The target was the C-type lectin domain of rat asialoglycoprotein receptor 2: CCPVNWVEFGGSCYWFSRDGLTWAEADQYCQMENAHLLVINSREEQEFVVKHRGAFHIWIGLTDKDGSWKWVDGTEYRSNFKNWAFTQPDNWQGHEEGGSEDCAEILSDGLWNDNFCQQVNRWACER

The starting design was a 77-residue minibinder: QSLKELRASLLASVLARARVEAARSGAEGEYASLSSRFSSFAAVVEKADDNNEEDEERVSGMFHRVFGLLQAFFRRQ

Computed backbone of the complex, before any changes:
Amino acid sequence: CCPVNWVEFGGSCYWFSRDGLTWAEADQYCQMENAHLLVINSREEQEFVVKHRGAFHIWIGLTDKDGSWKWVDGTEYRSNFKNWAFTQPDNWQGHEEGGSEDCAEILSDGLWNDNFCQQVNRWACER
Amino acid sequence: QSLKELRASLLASVLARARVEAARSGAEGEYASLSSRFSSFAAVVEKADDNNEEDEERVSGMFHRVFGLLQAFFRRQ
């Protein structure tokens, strides 16, 4: 069973924050709970997540801090589910050169957006 | 890397933001109280052994208390 205040879906447990942290802080928080930031593998999981996070922007476990987009749990990015907004975060170099660090968030409409990792957002953990 | 270090690092990061917010909002007294609680926590972490369940339980309890106070501080601003 999932811990108290965690929600079960598809064999995993999910916890949705009510307060905000930067991406790195949220990542640390999830690690302390023996979890990781959300990794969204399917449309069904995406719909579940959007239903439970409400209308708030949340961090997910996807970042290009190391030069390419990677899921925090090692799930392959290139060939898997994506739900980006119609901006083009996916050019051959990603964002502007010169030290941009970007992290993925789910916007109020459910689409993903790349944002400055130092922004403070709610987040969710999966384990 | 270790669990106690992750807890300390997270609180230090949030406390740094609390300092900036306290200066902006005039809540320096509240910040001083939060900073003092963090210092007590850090001293416990320094002596704690991650492989000792009683130490981990104590560190976890102190972490959640200080973290909750920091989050409440931000909500009040």

The site centered on a target helix bearing Glu25, Gln28, Tyr29, Gln31, Met32 and Glu33, flanked by loop residues including Asp19, Gly20, Leu21, Thr22, Asn34 and Val120. From the binder's first helix, Leu3, Arg7 and Leu10 lay against the target's Met32, Ser9 hydrogen-bonded to Gln28, and Ser13 and Arg17 engaged Glu25. From its third helix, Phe63 met Met32, Phe67 covered Leu21 and Tyr29, and Gln71 and Arg75 reached Asp19.

All structures and outcomes described here were computed by a structural model, and none has been verified by experiment. Each candidate was made from, and compared with, the working design, meaning the best one up to that point.

The first candidate changed the binder's Phe67 to Thr, and the calculation strongly disfavored it. The phenyl ring had rested on the target's Leu21 and Tyr29; with threonine, the model could not place the binder reliably. A short, partly polar side chain probably could not cover this hydrophobic patch.

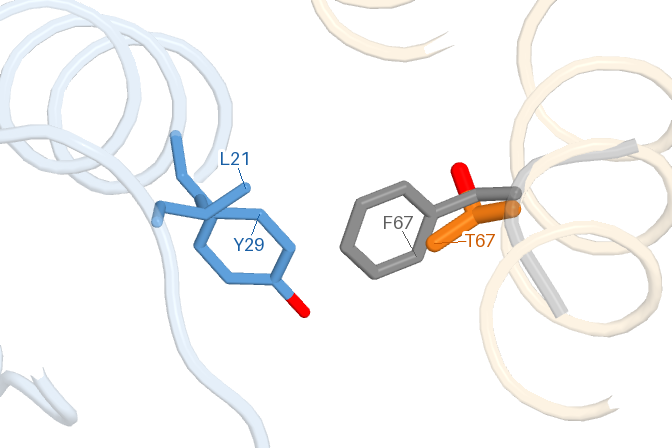
Phe67 to Thr, overlaid on the earlier pose near Leu21 and Tyr29, with the old side chain gray, the new one orange and target residues blue. Here and below, any dashes link polar atoms that lie close in one sampled model; a bond that most other predictions lack is treated as absent in the text.

Changing Ala48 to Ser had a large positive predicted effect. This binder loop position made no lasting contact with the target in either form. Elsewhere, the binder's Leu6 gained contact with the target's Gln31, while Arg17 lost touch with Val120. These shifts do not readily explain the gain, which may have been indirect. Ser48 entered the working design.

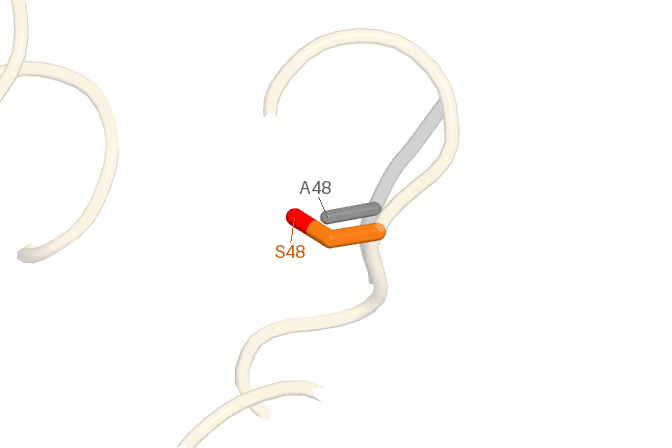
Ala48 to Ser, with no target residue near enough to draw.

The edit of Arg17 to His was predicted to be very damaging. Arginine had formed a salt bridge with the target's Glu25, and the candidate had no dependable bound arrangement. Histidine is shorter and mostly uncharged at neutral pH, so it probably could not replace that pairing.

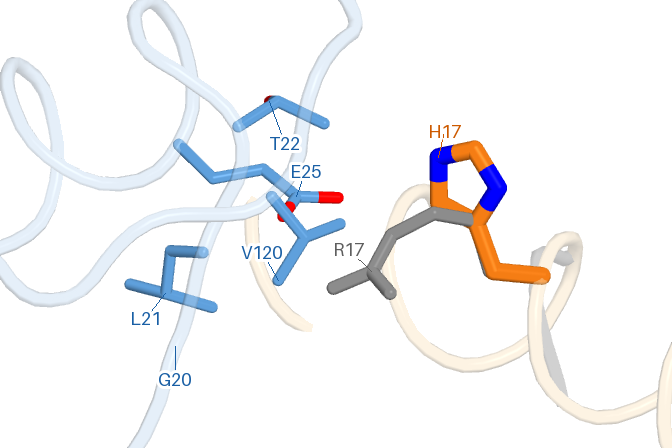
Arg17 to His, overlaid on the earlier pose near Thr22, Glu25 and Val120.

With Leu6 changed to His, predicted binding was much weaker. Leucine had fitted against the target's Gln31 and Met32, whereas histidine only grazed these residues and Gln28. A flat, polar ring appeared to be a poor substitute for an aliphatic side chain beside the methionine.

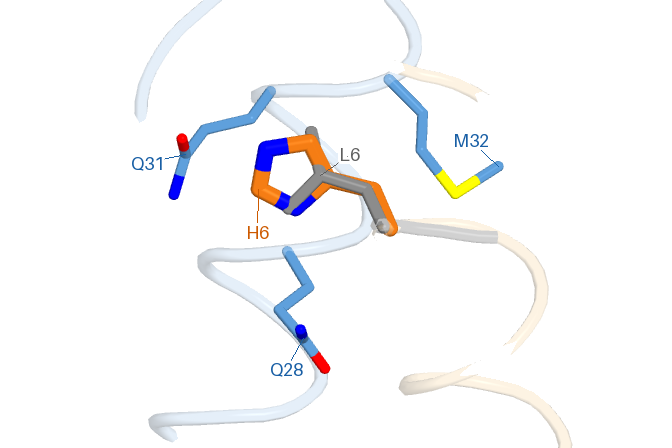
Leu6 to His beside Gln28, Gln31 and Met32.

Ser13 to Pro was predicted to be highly harmful. Serine had nestled against the target's Glu25 and hydrogen-bonded to it, but the proline candidate could not be positioned with any certainty. Proline lacks both the hydroxyl and the backbone amide hydrogen, so it may have disturbed the first helix as well as removing the bond.

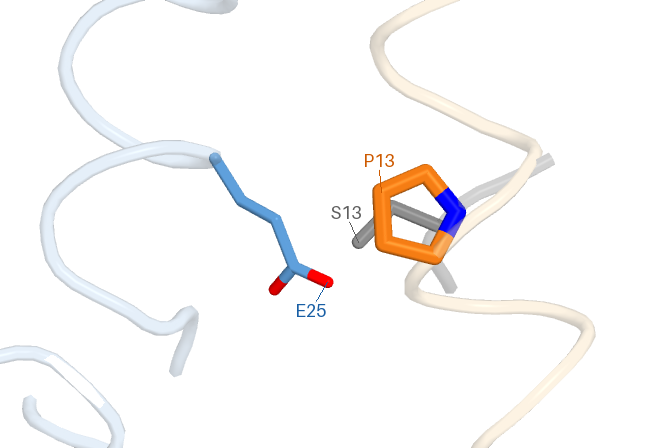
Ser13 to Pro, overlaid on the earlier pose at Glu25.

The next candidate combined Leu6 to Tyr with Gln71 to Gly, and the predicted effect was strongly negative. Leu6 had contacted the target's Gln31 and Met32, while Gln71 had lain against Asp19 and hydrogen-bonded to the Gly20 backbone. No trustworthy complex emerged. Tyrosine may have crowded the interface, and glycine removes a side chain and tends to loosen helices, but their effects could not be separated.

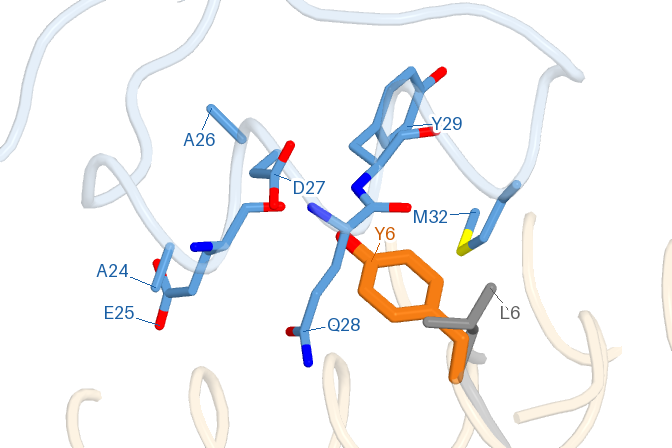
Leu6 to Tyr, overlaid on the earlier pose near Gln28, Tyr29 and Met32.

Replacing Leu10 with Phe was disfavored by the calculation. The ring preserved leucine's contacts with the target's Glu25, Tyr29 and Met32 and also reached Leu21. However, the binder's Ser13 no longer fitted closely against Glu25, and Gln71 exchanged its hydrogen bond to Gly20 for one to Asp19. The extra bulk apparently gained contact at the expense of its neighbors' fit.

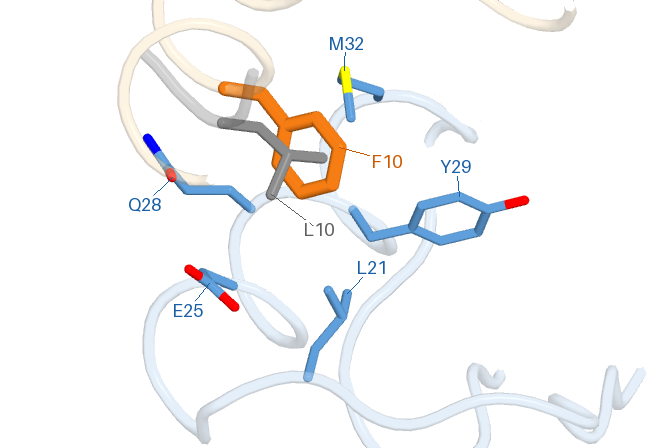
Leu10 to Phe among Leu21, Glu25, Tyr29 and Met32.

Leu10 to Lys made predicted binding far weaker, and the binder's placement became uncertain. Although the target's Glu25 offered a possible charge partner, leucine had also been covering Tyr29 and Met32. Burying a charged amine against those residues would probably be costly.

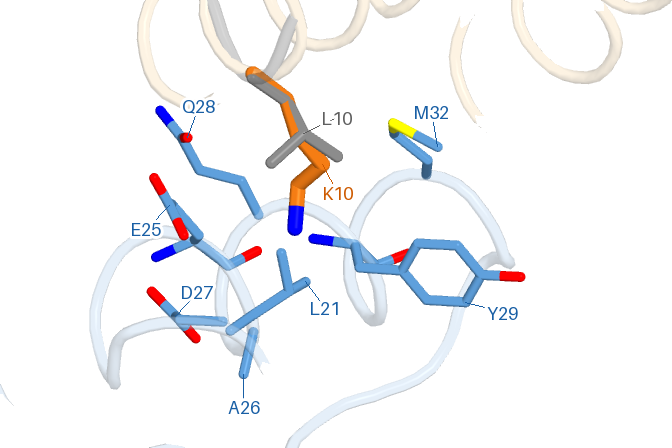
Leu10 to Lys, overlaid on the earlier pose near Glu25, Tyr29 and Met32.

Together, Arg17 to Glu and Phe67 to Tyr were predicted to be harmful. The binder adopted a different pose, in which Glu17 paired with the target's Arg18 in place of the former bridge to Glu25. Tyr67 left Leu21 and Tyr29 for Trp15, Arg18 and Asp19, hydrogen-bonding to the Arg18 backbone and to both backbone and side chain of Asp19. Repulsion from Glu25 may have encouraged the move, although neither edit was tested alone. New polar bonds did not guarantee a better interface.

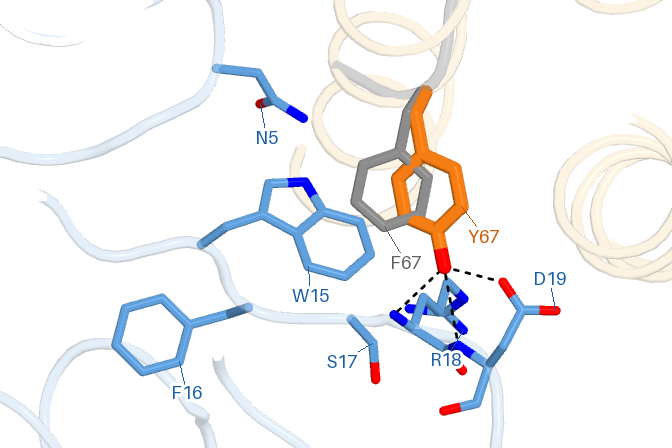
Phe67 to Tyr near Trp15, Arg18 and Asp19, with the old binder overlaid on the new pose.

The calculation heavily disfavored Arg17 to Tyr, finding no convincing way to seat the binder. Tyrosine can donate a hydrogen bond but offers no positive charge to the target's Glu25. Like histidine and glutamate before it, it pointed to the likely importance of the original salt bridge.

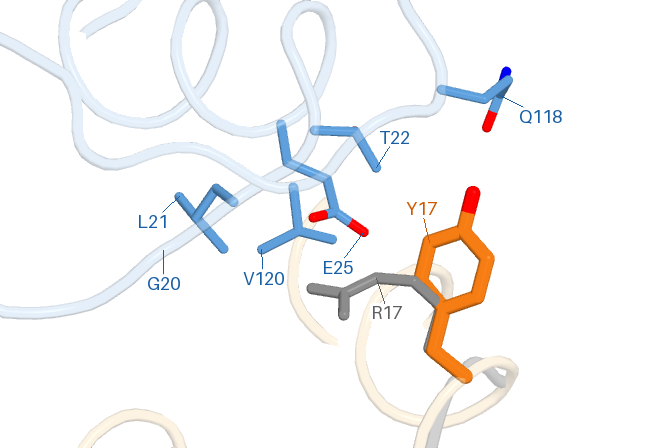
Arg17 to Tyr, overlaid on the earlier pose near Thr22, Glu25 and Val120.

Gln71 to Met was predicted to be advantageous. Methionine gave up the hydrogen bond to the target's Gly20 backbone but remained against Asp19, and the binder's Leu6 gained contact with Gln28. The lost bond was evidently dispensable, perhaps because methionine offers similar reach, suits a helix and has no amide to strip of water. Met71 joined Ser48 in the working design.

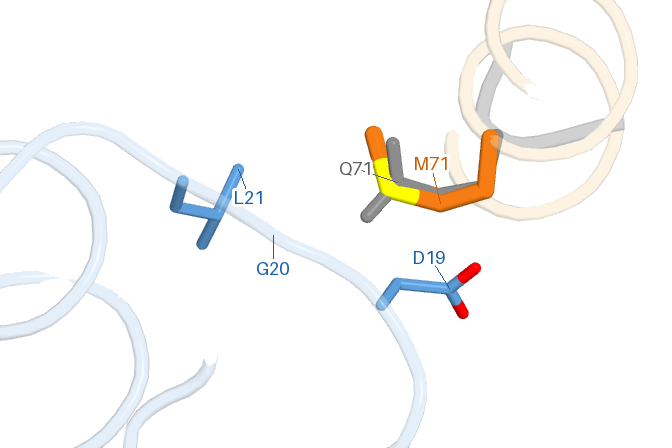
Gln71 to Met beside Asp19, Gly20 and Leu21.

Ala27 to Leu was predicted to be harmless, leaving the result essentially unchanged. Neither side chain at this binder loop position held any contact with the target, so the added hydrophobic surface had no evident partner there. The working design kept alanine.

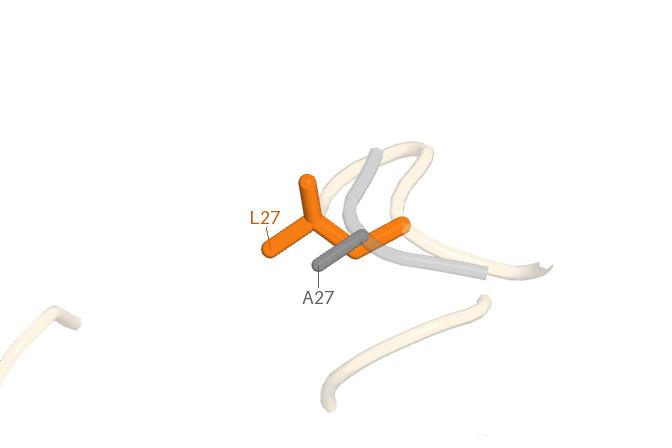
Ala27 to Leu, with no target residue within drawing range.

For Glu56 to Met, the predicted effect was large and negative. This position in the third helix had no persistent target contact before or after, yet the binder's Leu6 lost Gln28 and Gln31, and its Val14 lost Glu25. Removing the charge may have altered how the binder's helices sat together, but the contacts did not establish a cause.

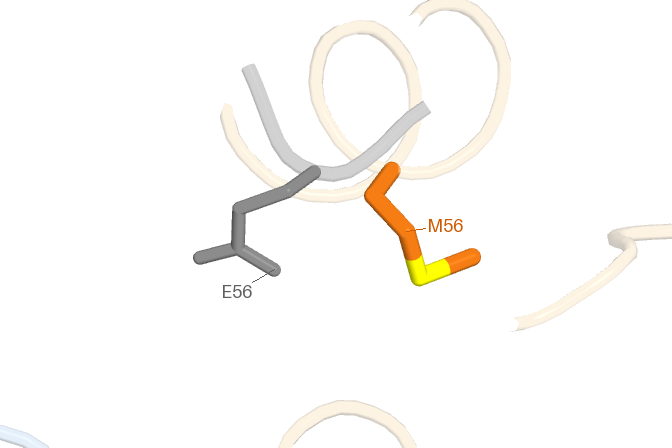
Glu56 to Met, with no target residue close enough to show.

Leu10 to Phe was then tried in the design carrying Met71, where predicted binding was much weaker. Of leucine's target partners, Glu25, Tyr29 and Met32, the ring retained only Tyr29. The binder's Leu6 also parted from Gln28 and Gln31, and Ser9 lost its hydrogen bond to Gln28. Phenylalanine again seemed too bulky, this time dislodging much of the first helix.

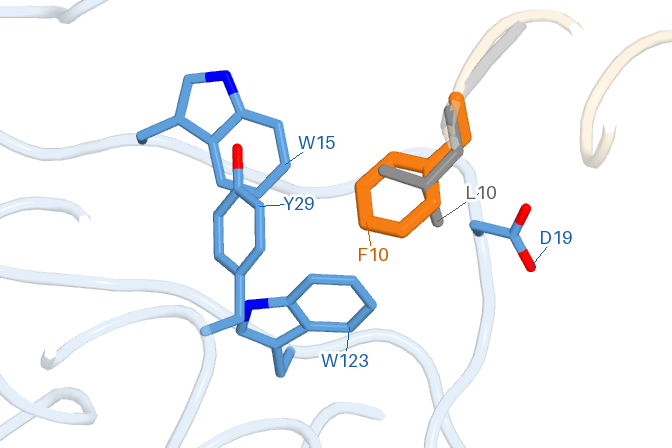
Leu10 to Phe near Trp15, Asp19, Tyr29 and Trp123, with the old binder overlaid on the new pose.

Val14 to Leu was predicted to be severely damaging. Valine had sat against the target's Glu25, and with leucine the model settled on no clear binding mode. The edit added just one carbon and moved the branch point outward, suggesting that space here was tight.

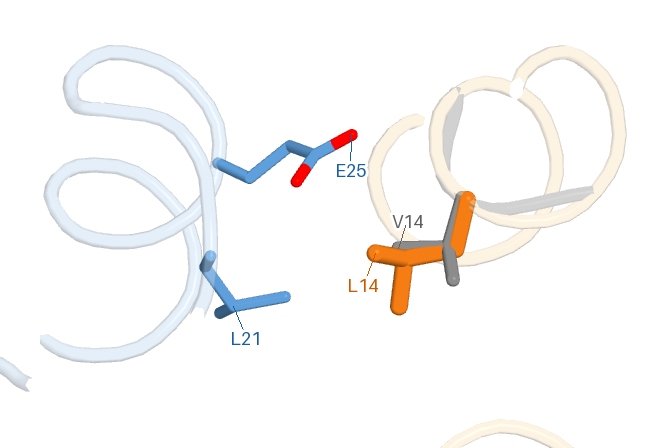
Val14 to Leu, overlaid on the earlier pose near Leu21 and Glu25.

Leu6 to Phe was also strongly disfavored by the calculation. Leucine had by now been touching the target's Gln28, Gln31 and Met32, whereas the phenylalanine candidate could not be reliably placed. Because phenylalanine is nonpolar, polarity alone was unlikely to explain the earlier histidine result; ring shape was probably a problem too.

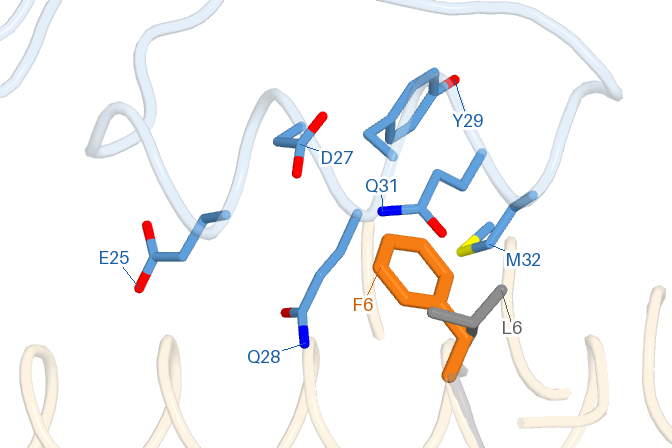
Leu6 to Phe, overlaid on the earlier pose near Gln28, Gln31 and Met32.

Pairing Val14 to Tyr with Arg75 to Val gave far weaker predicted binding and no credible complex. Tyrosine put a large ring where valine had met the target's Glu25, and Val75 could not reproduce arginine's salt bridge with Asp19. Crowding at position 14 would agree with the leucine result, so the separate cost of losing Arg75 remained unknown.

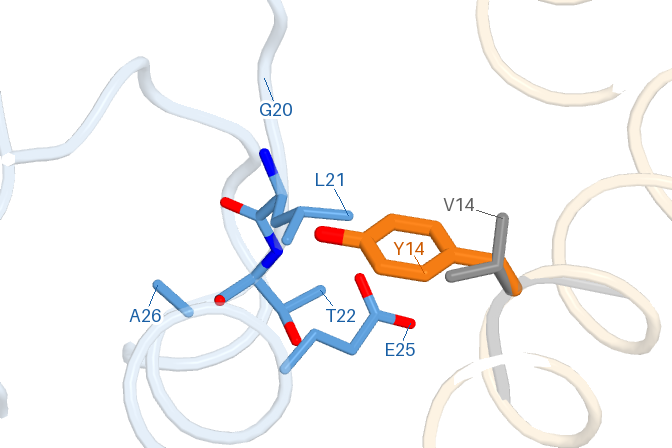
Val14 to Tyr, overlaid on the earlier pose near Leu21, Thr22 and Glu25.

Leu6 to Met, combined with Arg7 to Ala, had a negative predicted effect. Met6 held the target's Gln31 and Met32 but lost Gln28, and Ala7 still touched Met32. Elsewhere, the binder's Leu10 reached Gln28, Phe63 reached Tyr29, and His64 hydrogen-bonded to Glu33. These gains did not compensate, possibly because methionine is more flexible than leucine or because alanine covers less surface than arginine.

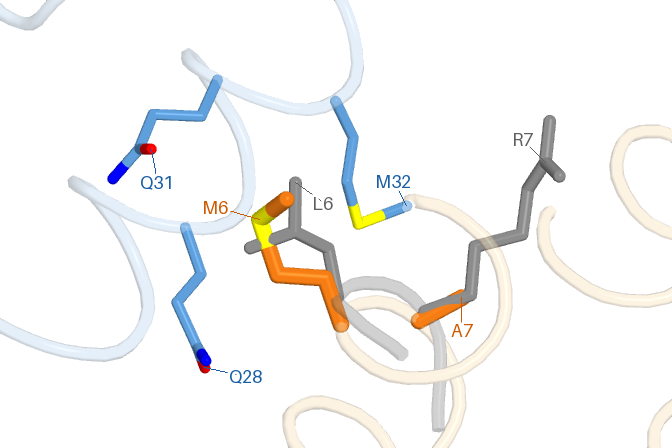
Leu6 to Met and Arg7 to Ala beside Gln28, Gln31 and Met32.

Leu3 to Arg, combined with Arg37 to Ser, was predicted to be helpful. Arg3 preserved leucine's contact with the target's Met32 and added hydrogen bonds to the Met32 backbone and to Asn34. The binder's Leu10 also gained Gln28, and Phe63 gained Tyr29. Position 37, in the second helix, had no stable target contact in either form. Arginine's nonpolar stem and polar tip plausibly suited this edge of the site, although the credit could not be assigned to one edit. Both were kept.

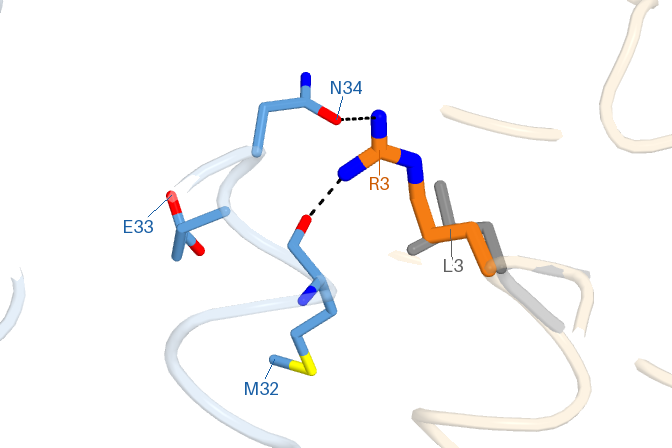
Leu3 to Arg beside Met32, Glu33 and Asn34.

That candidate was the best overall, carrying Leu3 to Arg, Arg37 to Ser, Ala48 to Ser and Gln71 to Met: QSRKELRASLLASVLARARVEAARSGAEGEYASLSSSFSSFAAVVEKSDDNNEEDEERVSGMFHRVFGLLMAFFRRQ

Its interface was modelled with confidence, and its predicted binding was much stronger than that of the starting design.

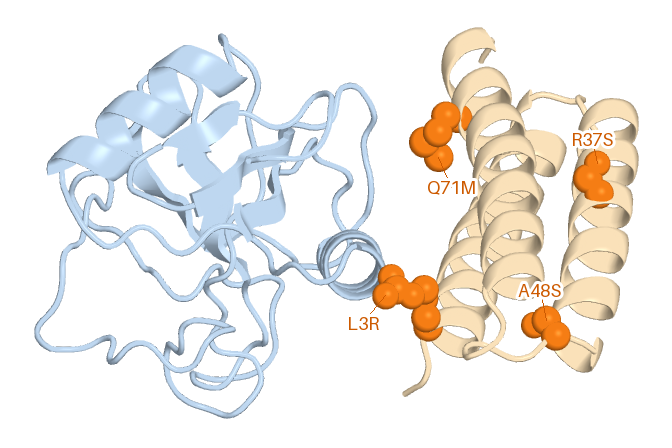
The final complex, with the target pale blue, the binder pale orange and the side chains that differ from the start shown as orange spheres.

Against this target, the predictions favored a closely fitted hydrophobic center over Leu21, Tyr29 and Met32. The binder supplied it with leucines at positions 6 and 10 and phenylalanines at 63 and 67. Around the target's Glu25, they favored a small hydrogen-bonding serine at 13, a compact valine at 14 and a long, positive arginine at 17. At the edges, the preferred design placed Arg3 by Met32 and Asn34, Arg7 on Met32, Ser9 by Gln28, and Met71 and Arg75 by Asp19, although not all were tested individually.

The predictions argued against rings at positions 6 and 10, a charge at 10, proline at 13, larger side chains at 14, loss of the positive charge at 17 and a small polar residue at 67. They also favored Ser48 and the retention of Glu56, so positions away from the interface could not be assumed to be neutral.